Nanobody design against FliW

The target is flagellar assembly factor FliW from Treponema sp.

Target sequence: MSEQSEIFEKKLLIEKGLLGFETITNYSLTHADLEPFMWLKAEGEKNLAFLVVDPFILFSDYEIDVDDNSLSEIDIKNPSDVVVLTILTVSKTGEEPTANLQGPVIVNKNNNKAIQVVLSDPRWMTKHSITNQLETRGA

Starting nanobody, numbered sequentially along the chain: QVQLQESGGGLVQPGGSLRLSCAASGSISKFYSMGWYRQAPGKQRELVAAILLFDYTSYADSVKGRFTISRDNAKNTVYLQMNSLKPEDTAVYYCTAIGARGFKRYWGQGTQVTVSS

Backbone model:
């Protein structure tokens, strides 16, 4: 039997909000229909949700350096308590889906607090096509 | 400094099984993620299996139902149980891990899996 049939939900507090949505702080994280994607849904806002994924499974060269101030804002005490999510943009038709590798959401899995950071590394941009990653991972 | 050492590769007939192990050693004892990639000659490296956020597992479509990833945190070891092997599974299998501090990715040297036909 598949263990993936159980409902997964984590309630997240993003005290400073997401860029462009700074007044909304309570979210839930649930599995999307298509693995390995997840939904980051604004609680109390029926029409606001973000598709997210762990960026390290799509981008084998992805690496980040999160500043200590950002980690302390969500009370990270051990680095192993971190979860990294990237927000995806999926268009209606014809446009390639993209990932925001410059602005990952960092989650403390012990207290479910999260913060969106803006990385300074110029390799990471707000719109990285994920079509190439899908086409280049093999046949 | 982190070193990843794969073991368990080899030659196997179609329909057979292998279990890969990857032990991590060095100055980092905690990892954000551990997983397996593979690369066949002339092809690009592809994800096989990974342990993701909240210990969720993800698999390539081509291996779902046949391969199982697991890890033993006390031993800093990740395993890949490969069942019902097919000739198209022939590849060098690489262990990978992301350090929990600094989020750097580490790669093993690889272990050859050959499924004879």
């Amino acid at each position: 039997m598949s263990e993936q049939s159980e409902i997964f939900e984590k309630k997240l507090l993003i005290e400073k909000g997401l860029l462009g949505f700074e007044t909304i702080t309570n979210y839930s994280l649930t599995h999307a229909d298509l693995e390995p994607f997840m939904w980051l849904k604004a609680e109390g806002e029926k029409n606001l949700a973000f598709l997210v994924v762990d960026p390290f499974i799509l981008f084998s060269d992805y690496e980040i350096d999160v500043d200590d101030n950002s980690l302390s804002e969500i009370d990270i005490k051990n680095p192993s308590d971190v979860v990294v999510l990237t927000i995806l943009t999926v268009s209606k038709t014809g446009e390639e889906p993209t990932a925001n590798l410059q602005g990952p959401v960092i989650v403390n899995k012990n207290n479910n607090k999260a913060i969106q950071v803006v990385l300074s590394d110029p390799r990471w941009m707000t719109k990285h096509s994920i079509t190439n990653q899908l086409e280049t991972r093999g046949a | 400094q982190v070193q990843l050492q794969e073991s368990g590769g080899g030659l196997v007939q179609p329909g057979g099984s292998l279990r890969l192990s990857c032990a991590a050693s060095g100055s980092i004892s905690k990892f954000y993620s551990m997983g397996w990639y593979r690369q066949a000659p002339g092809k690009q490296r592809e994800l096989v299996a990974a342990i993701l956020l909240f210990d969720y597992t993800s698999y390539a479509d081509s291996v779902k139902g046949r391969f199982t990833i697991s890890r033993d945190n006390a031993k800093n070891t990740v395993y890949l149980q490969m069942n019902s092997l097919k000739p198209e599974d022939t590849a060098v299998y690489y262990c990978t891990a992301i350090g929990a501090r600094g989020f750097k990715r580490y790669w093993g040297q690889g272990t050859q899996v050959t499924v004879s036909s």

All structures and binding outcomes here are computed predictions, with no affinity measurements behind them.

1. The first trial changes binder Tyr32 to Trp and Tyr56 to Arg. Tyr32, in CDR1, hydrogen bonds to target Asp54 and the Val84 backbone while packing against Phe56 and Val82 through Val84. Tyr56, in CDR2, contacts target His31 and hydrogen bonds to Glu35. Predicted binding is weaker, and the starting design remains the parent. The variant has no reliable pose. Tryptophan may fit poorly in the tyrosine's niche, but either change could be responsible.

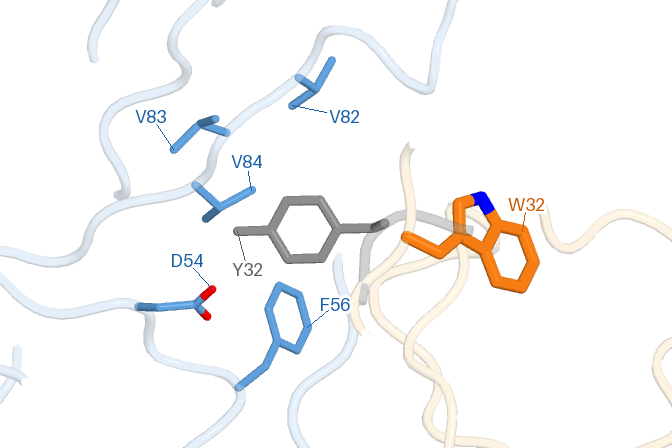
Tyr32 to Trp, laid onto the parent's pose near target Asp54, Phe56 and Val82 through Val84, with the old side chain gray, the new one orange and target residues blue. Each close-up shows one of several predicted models, with close polar atoms joined by dashes; the discussion ignores those that don't recur across predictions.

2. Binder Lys30 to Asp in CDR1 comes with Ser58 to Tyr in CDR2. The lysine rests on target Ser80, and the serine only grazes Pro36. The pair is superior by the score and becomes the parent. Asp30 makes little contact, whereas Tyr58 lies against target Glu35 and Pro36 and hydrogen bonds to Arg137. The ring's longer reach is a plausible source of the gain, though it is not tested alone.

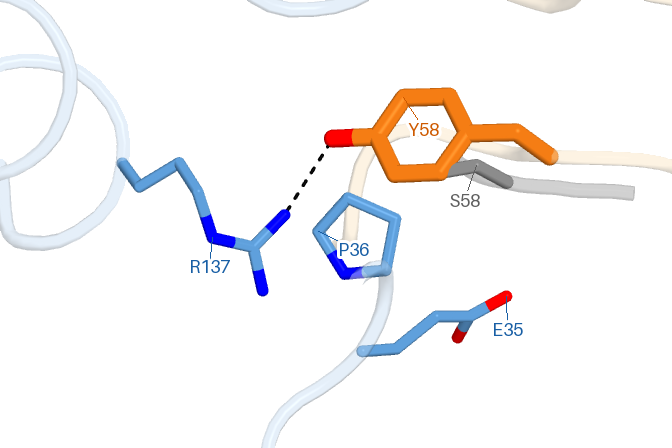
Ser58 to Tyr, with target Glu35, Pro36 and Arg137.

3. Next come binder Tyr32 to Glu and Leu52 to Phe. Tyr32 has its hydrogen bonds and hydrophobic contacts around target Asp54 and Val84, and Leu52, in CDR2, sits against target Ile57. The result is inferior by the score, so both changes are dropped. The complex cannot be modelled with confidence. A carboxylate near target Asp54 and the valines would probably be unfavorable, and the bulkier Phe52 may also contribute.

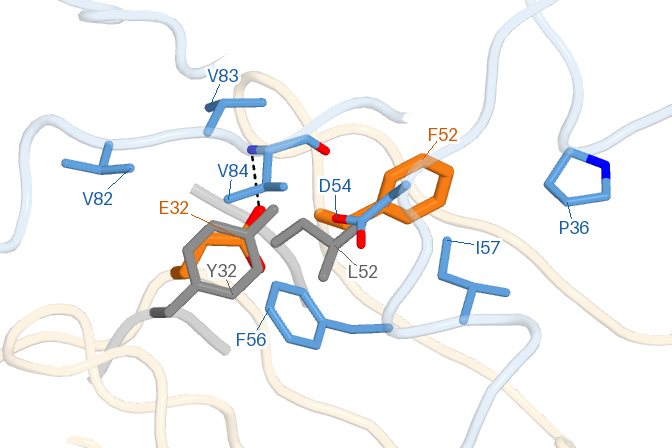
Tyr32 to Glu and Leu52 to Phe, with target Asp54, Phe56, Ile57 and Val82 through Val84.

4. Binder Asp30 to Gln replaces a residue that just brushes target Pro79. Predicted binding is about the same, and Asp30 stays. Glutamine hydrogen bonds to both the side chain and backbone of target Ser80. Such bonds at the interface edge may do little more than replace bonds to water.

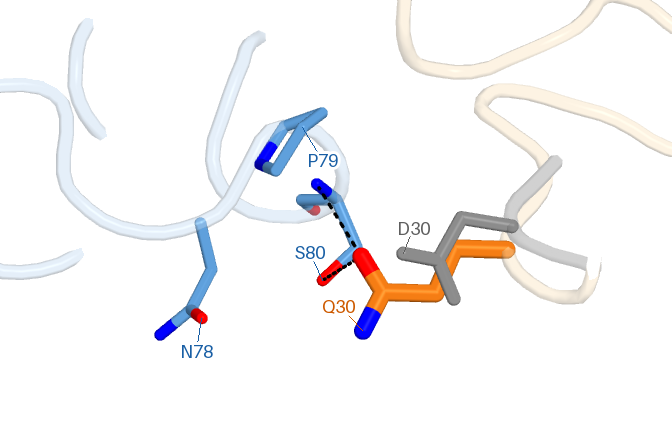
Asp30 to Gln, with target Asn78, Pro79 and Ser80.

5. This trial combines binder Tyr56 to Arg with Phe103 to Leu. Tyr56 touches target His31 and bonds to Glu35, while Phe103, in CDR3, packs against target Phe56, Ile64, Val82 and Val84. Predicted binding is stronger, and both changes carry forward. Arg56 hydrogen bonds to target His31. Leu103 touches less hydrophobic surface but forms a backbone-to-backbone hydrogen bond with target Ile64, perhaps because a smaller side chain lets the loop settle closer. Credit cannot be divided, but tolerance of Arg56 here points toward Trp32 as the problem in trial 1.

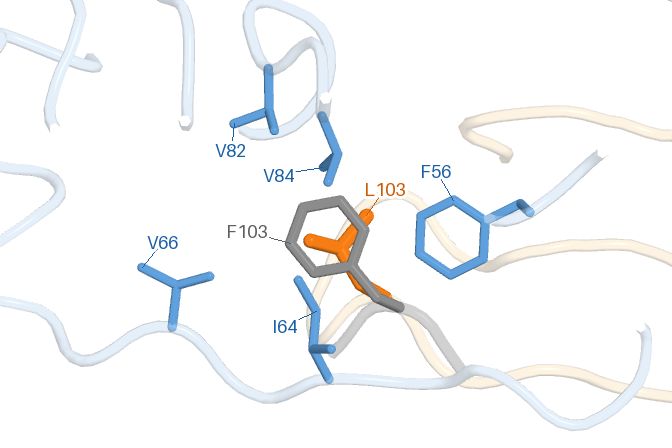
Phe103 to Leu, with target Phe56, Ile64, Val66, Val82 and Val84.

6. In CDR3, Leu103 to Arg is paired with Arg105 to Asp. Leu103 sits on target Ile64, and Arg105 hydrogen bonds to the backbone of target Phe56, Phe59 and Ser60. The variant is far inferior by the score and is discarded. No dependable pose emerges. Aspartate cannot donate arginine's hydrogen bonds, and Arg103 would bring charge to a hydrophobic patch, so either could account for the loss.

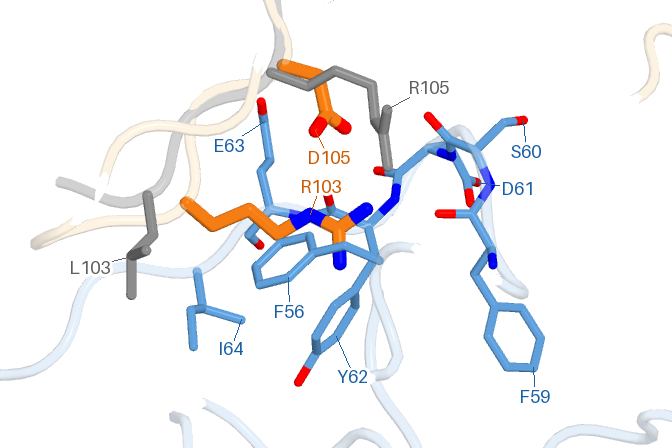
Leu103 to Arg and Arg105 to Asp, laid onto the parent's pose beside target Phe56 and Phe59 through Ile64.

7. Binder Leu53 to Ser alters a CDR2 residue that now packs only on target Val83. This single change gives stronger predicted binding and joins the parent. Serine keeps the Val83 contact, while binder Arg56 loses its bond to target His31 and Arg105 its bond to Phe59. The contacts do not explain the gain, though leucine may have crowded the loop.

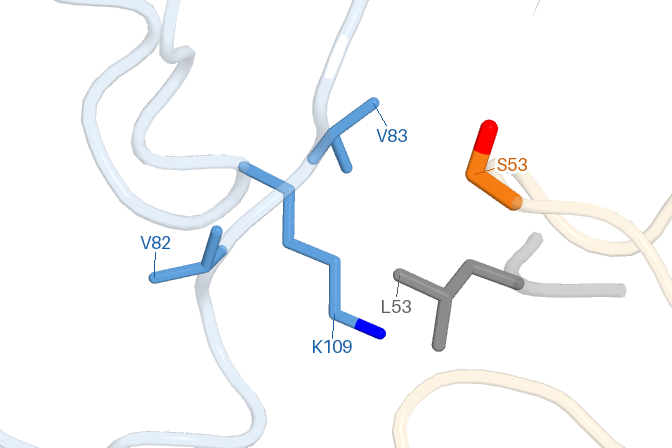
Leu53 to Ser, with target Val82, Val83 and Lys109.

8. Here the changes are binder Tyr32 to Phe and Leu52 to Thr. Tyr32 still bonds to target Asp54 and Val84, and Leu52 contacts target Ile57. Predicted binding is much weaker, so the parent stands. Phe32 retains much of the hydrophobic packing but neither hydrogen bond, and Thr52 still reaches Ile57. A new bond from binder Ser53 to target Asp54 does not rescue the design. The missing tyrosine hydroxyl is the likeliest cause, although Thr52 is not ruled out.

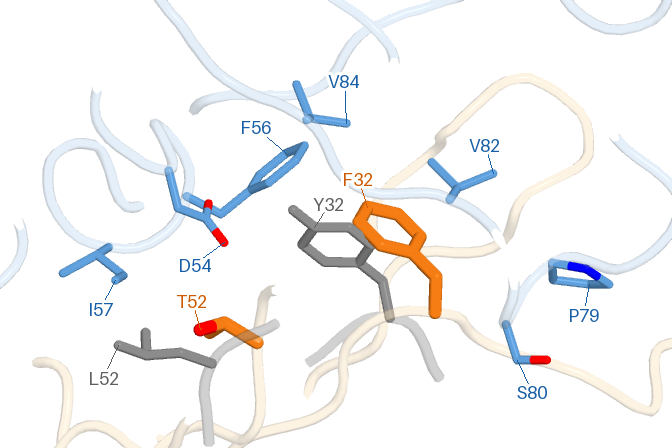
Tyr32 to Phe and Leu52 to Thr, with target Asp54, Phe56, Ile57, Val82 and Val84.

9. Binder Ile98 to Leu and Lys104 to Arg both fall in CDR3. Ile98 packs on target Phe56, and Lys104 has only glancing contact with Glu63. By the score, the pair is far inferior, and neither change is kept. Leu98 still meets Phe56, while Arg104 forms a salt bridge with target Glu63 but also comes close to Arg123. Repulsion from that arginine, or the loss of isoleucine's shape, may outweigh the bridge.

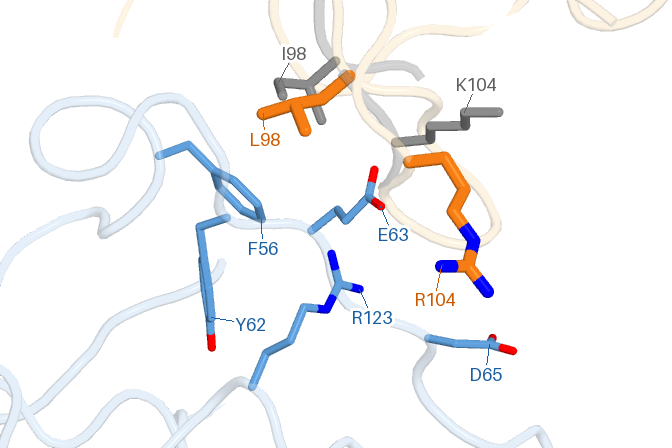
Ile98 to Leu and Lys104 to Arg, with target Phe56, Glu63 and Arg123.

10. Binder Ser53 to Gly removes the side chain resting on target Val83. Predicted binding comes out stronger, making this the parent. Glycine hardly touches Val83, and binder Arg56 now packs on target Phe8. Together with trial 7, this suggests that room or backbone freedom matters more at position 53 than direct contact.

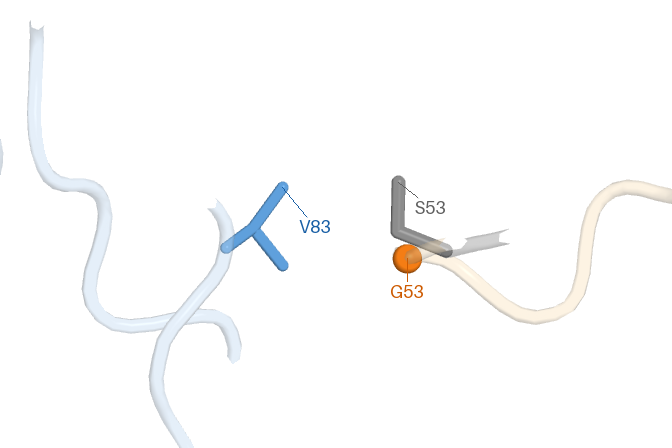
Ser53 to Gly, with target Val83.

11. Binder Tyr32 to Val is tried with Phe54 to Val. Tyr32 occupies its site by target Asp54 and Val84, while Phe54, in CDR2, nestles among target Phe8, Lys10, Leu29, Val83 and Lys109. The changes leave predicted binding far weaker and are not retained. The variant finds no convincing pose. Valine is probably too short to fill these sites, though the separate costs are unknown.

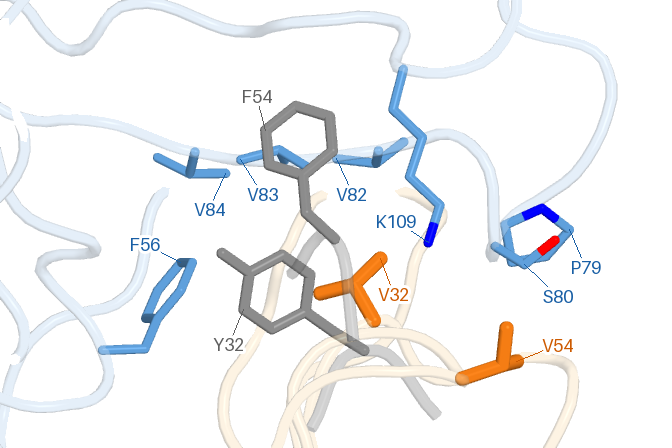
Tyr32 to Val and Phe54 to Val, with target Phe56, Val82 through Val84 and Lys109.

12. This trial makes binder Phe54 to Tyr and Lys104 to Met. Phe54 fills the pocket around target Phe8 and Leu29, and Lys104 skims target Glu63. The variant is inferior by the score and is set aside. Tyr54 gains a hydrogen bond to target Asn112 but loses contact with Leu29, and Met104 packs on Glu63. The hydroxyl may displace the ring, or removing a positive charge near Glu63 may be costly.

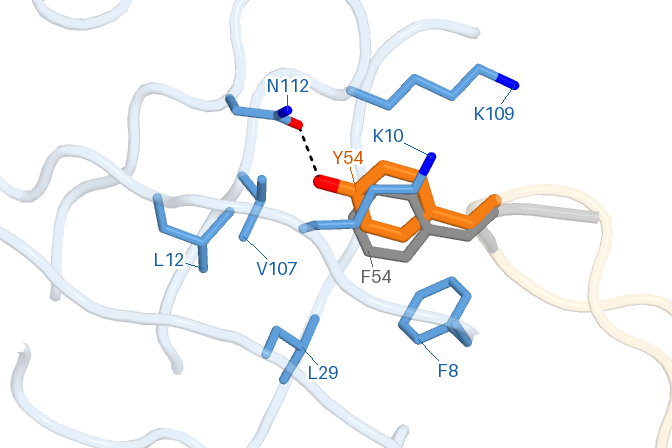
Phe54 to Tyr, with target Phe8, Lys10, Leu29, Lys109 and Asn112.

13. Binder Thr57 to Pro in CDR2 accompanies Gly102 to Arg in CDR3. Thr57 has no consistent target contact, and Gly102 lightly touches target Ile64 and Asp65. Stronger predicted binding makes this the parent. Arg102 forms a salt bridge with target Glu63. Pro57 stays off the target, but nearby binder Asp55 gains a salt bridge with target Lys109, while Arg56 loses contact with target His31, Pro36 and Met38. The Arg102 bridge, a reshaped CDR2 or both could explain the gain.

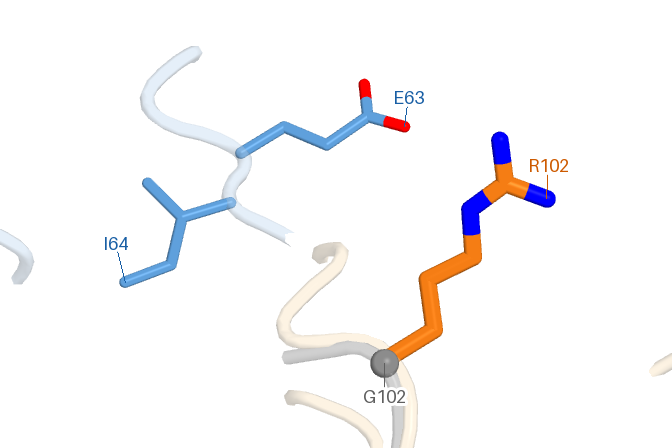
Gly102 to Arg, with target Glu63 and Ile64.

14. Binder Phe54 to Met swaps the ring lying among target Phe8, Lys10, Leu29, Val83 and Lys109 for a flexible chain. The two designs are about level by the score, and Phe54 stays. Methionine packs on target Phe8, Met38 and Val83, and binder Asp55 trades its Lys109 bridge for a hydrogen bond to target His31. The pocket seems to accept a sizeable nonpolar side chain without requiring a ring.

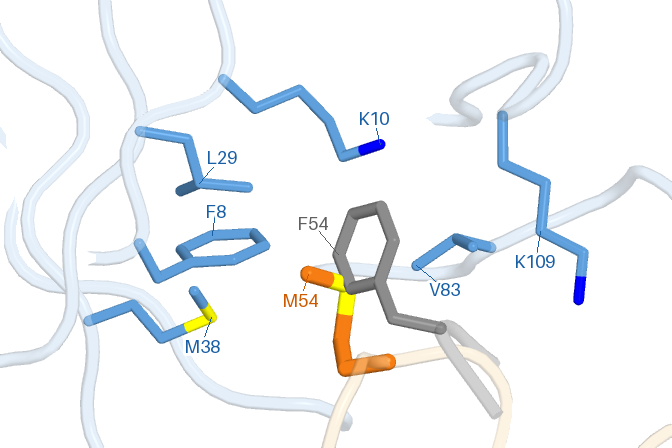
Phe54 to Met, with target Phe8, Leu29, Met38, Val83 and Lys109.

15. Binder Tyr58 to Leu replaces a residue that packs on target Pro36 and Ile57 and hydrogen bonds to Arg137. Predicted binding is essentially unchanged, so Tyr58 remains. Leucine covers target Glu35, Pro36 and Ile57 without the hydrogen bond, suggesting that packing matters more here than the hydroxyl.

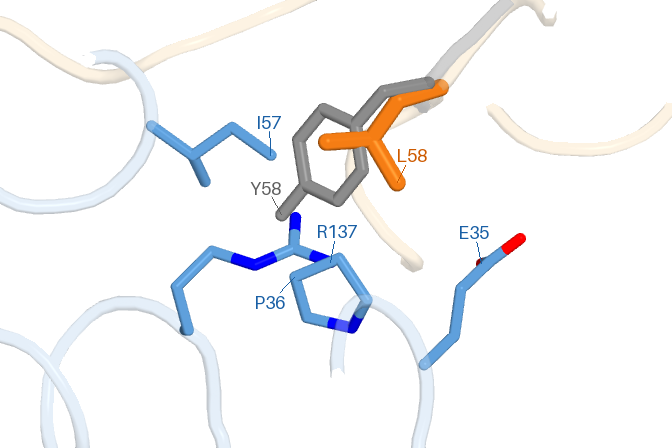
Tyr58 to Leu, with target Glu35, Pro36, Ile57 and Arg137.

The best design overall comes from trial 13, with a confidently modelled interface and far stronger predicted binding than the start. It carries Lys30 to Asp, Leu53 to Gly, Tyr56 to Arg, Thr57 to Pro, Ser58 to Tyr, Gly102 to Arg and Phe103 to Leu.

Final sequence: QVQLQESGGGLVQPGGSLRLSCAASGSISDFYSMGWYRQAPGKQRELVAAILGFDRPYYADSVKGRFTISRDNAKNTVYLQMNSLKPEDTAVYYCTAIGARRLKRYWGQGTQVTVSS

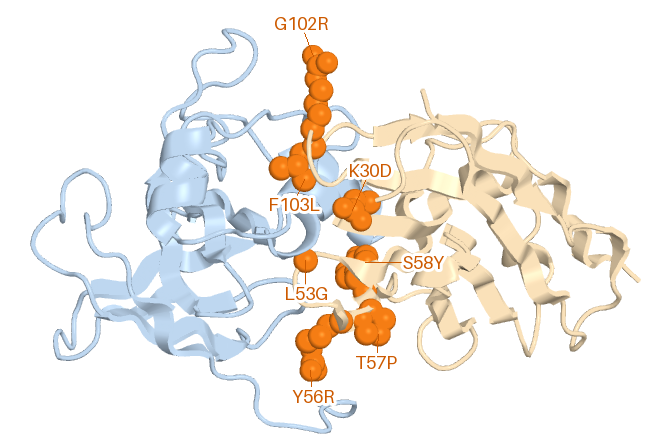
The final complex, with the target pale blue, the binder pale orange and side chains that differ from the start as orange spheres.

The predictions favor a binder with tyrosine at 32, combining hydrophobic packing with hydrogen bonds to target Asp54 and Val84. Every variant replacing it fares worse, although each carries a second change. In CDR2, they favor glycine at 53, Phe or Met at 54 for the pocket by target Phe8 and Val83, and Tyr or Leu at 58 over target Pro36 and Ile57. Binder Leu52 and Ile98 are best left against target Ile57 and Phe56, respectively.

In CDR3, the favored arrangement has Arg102 paired with target Glu63, Leu103 against target Ile64, and Arg105 bonded to the target backbone. The paired trials caution against charge at binder positions 32 and 103, a short side chain at 54, arginine at 104 near target Arg123, and an acid at 105. Extra hydrogen bonds at the rim, as from position 30, bring no clear predicted gain.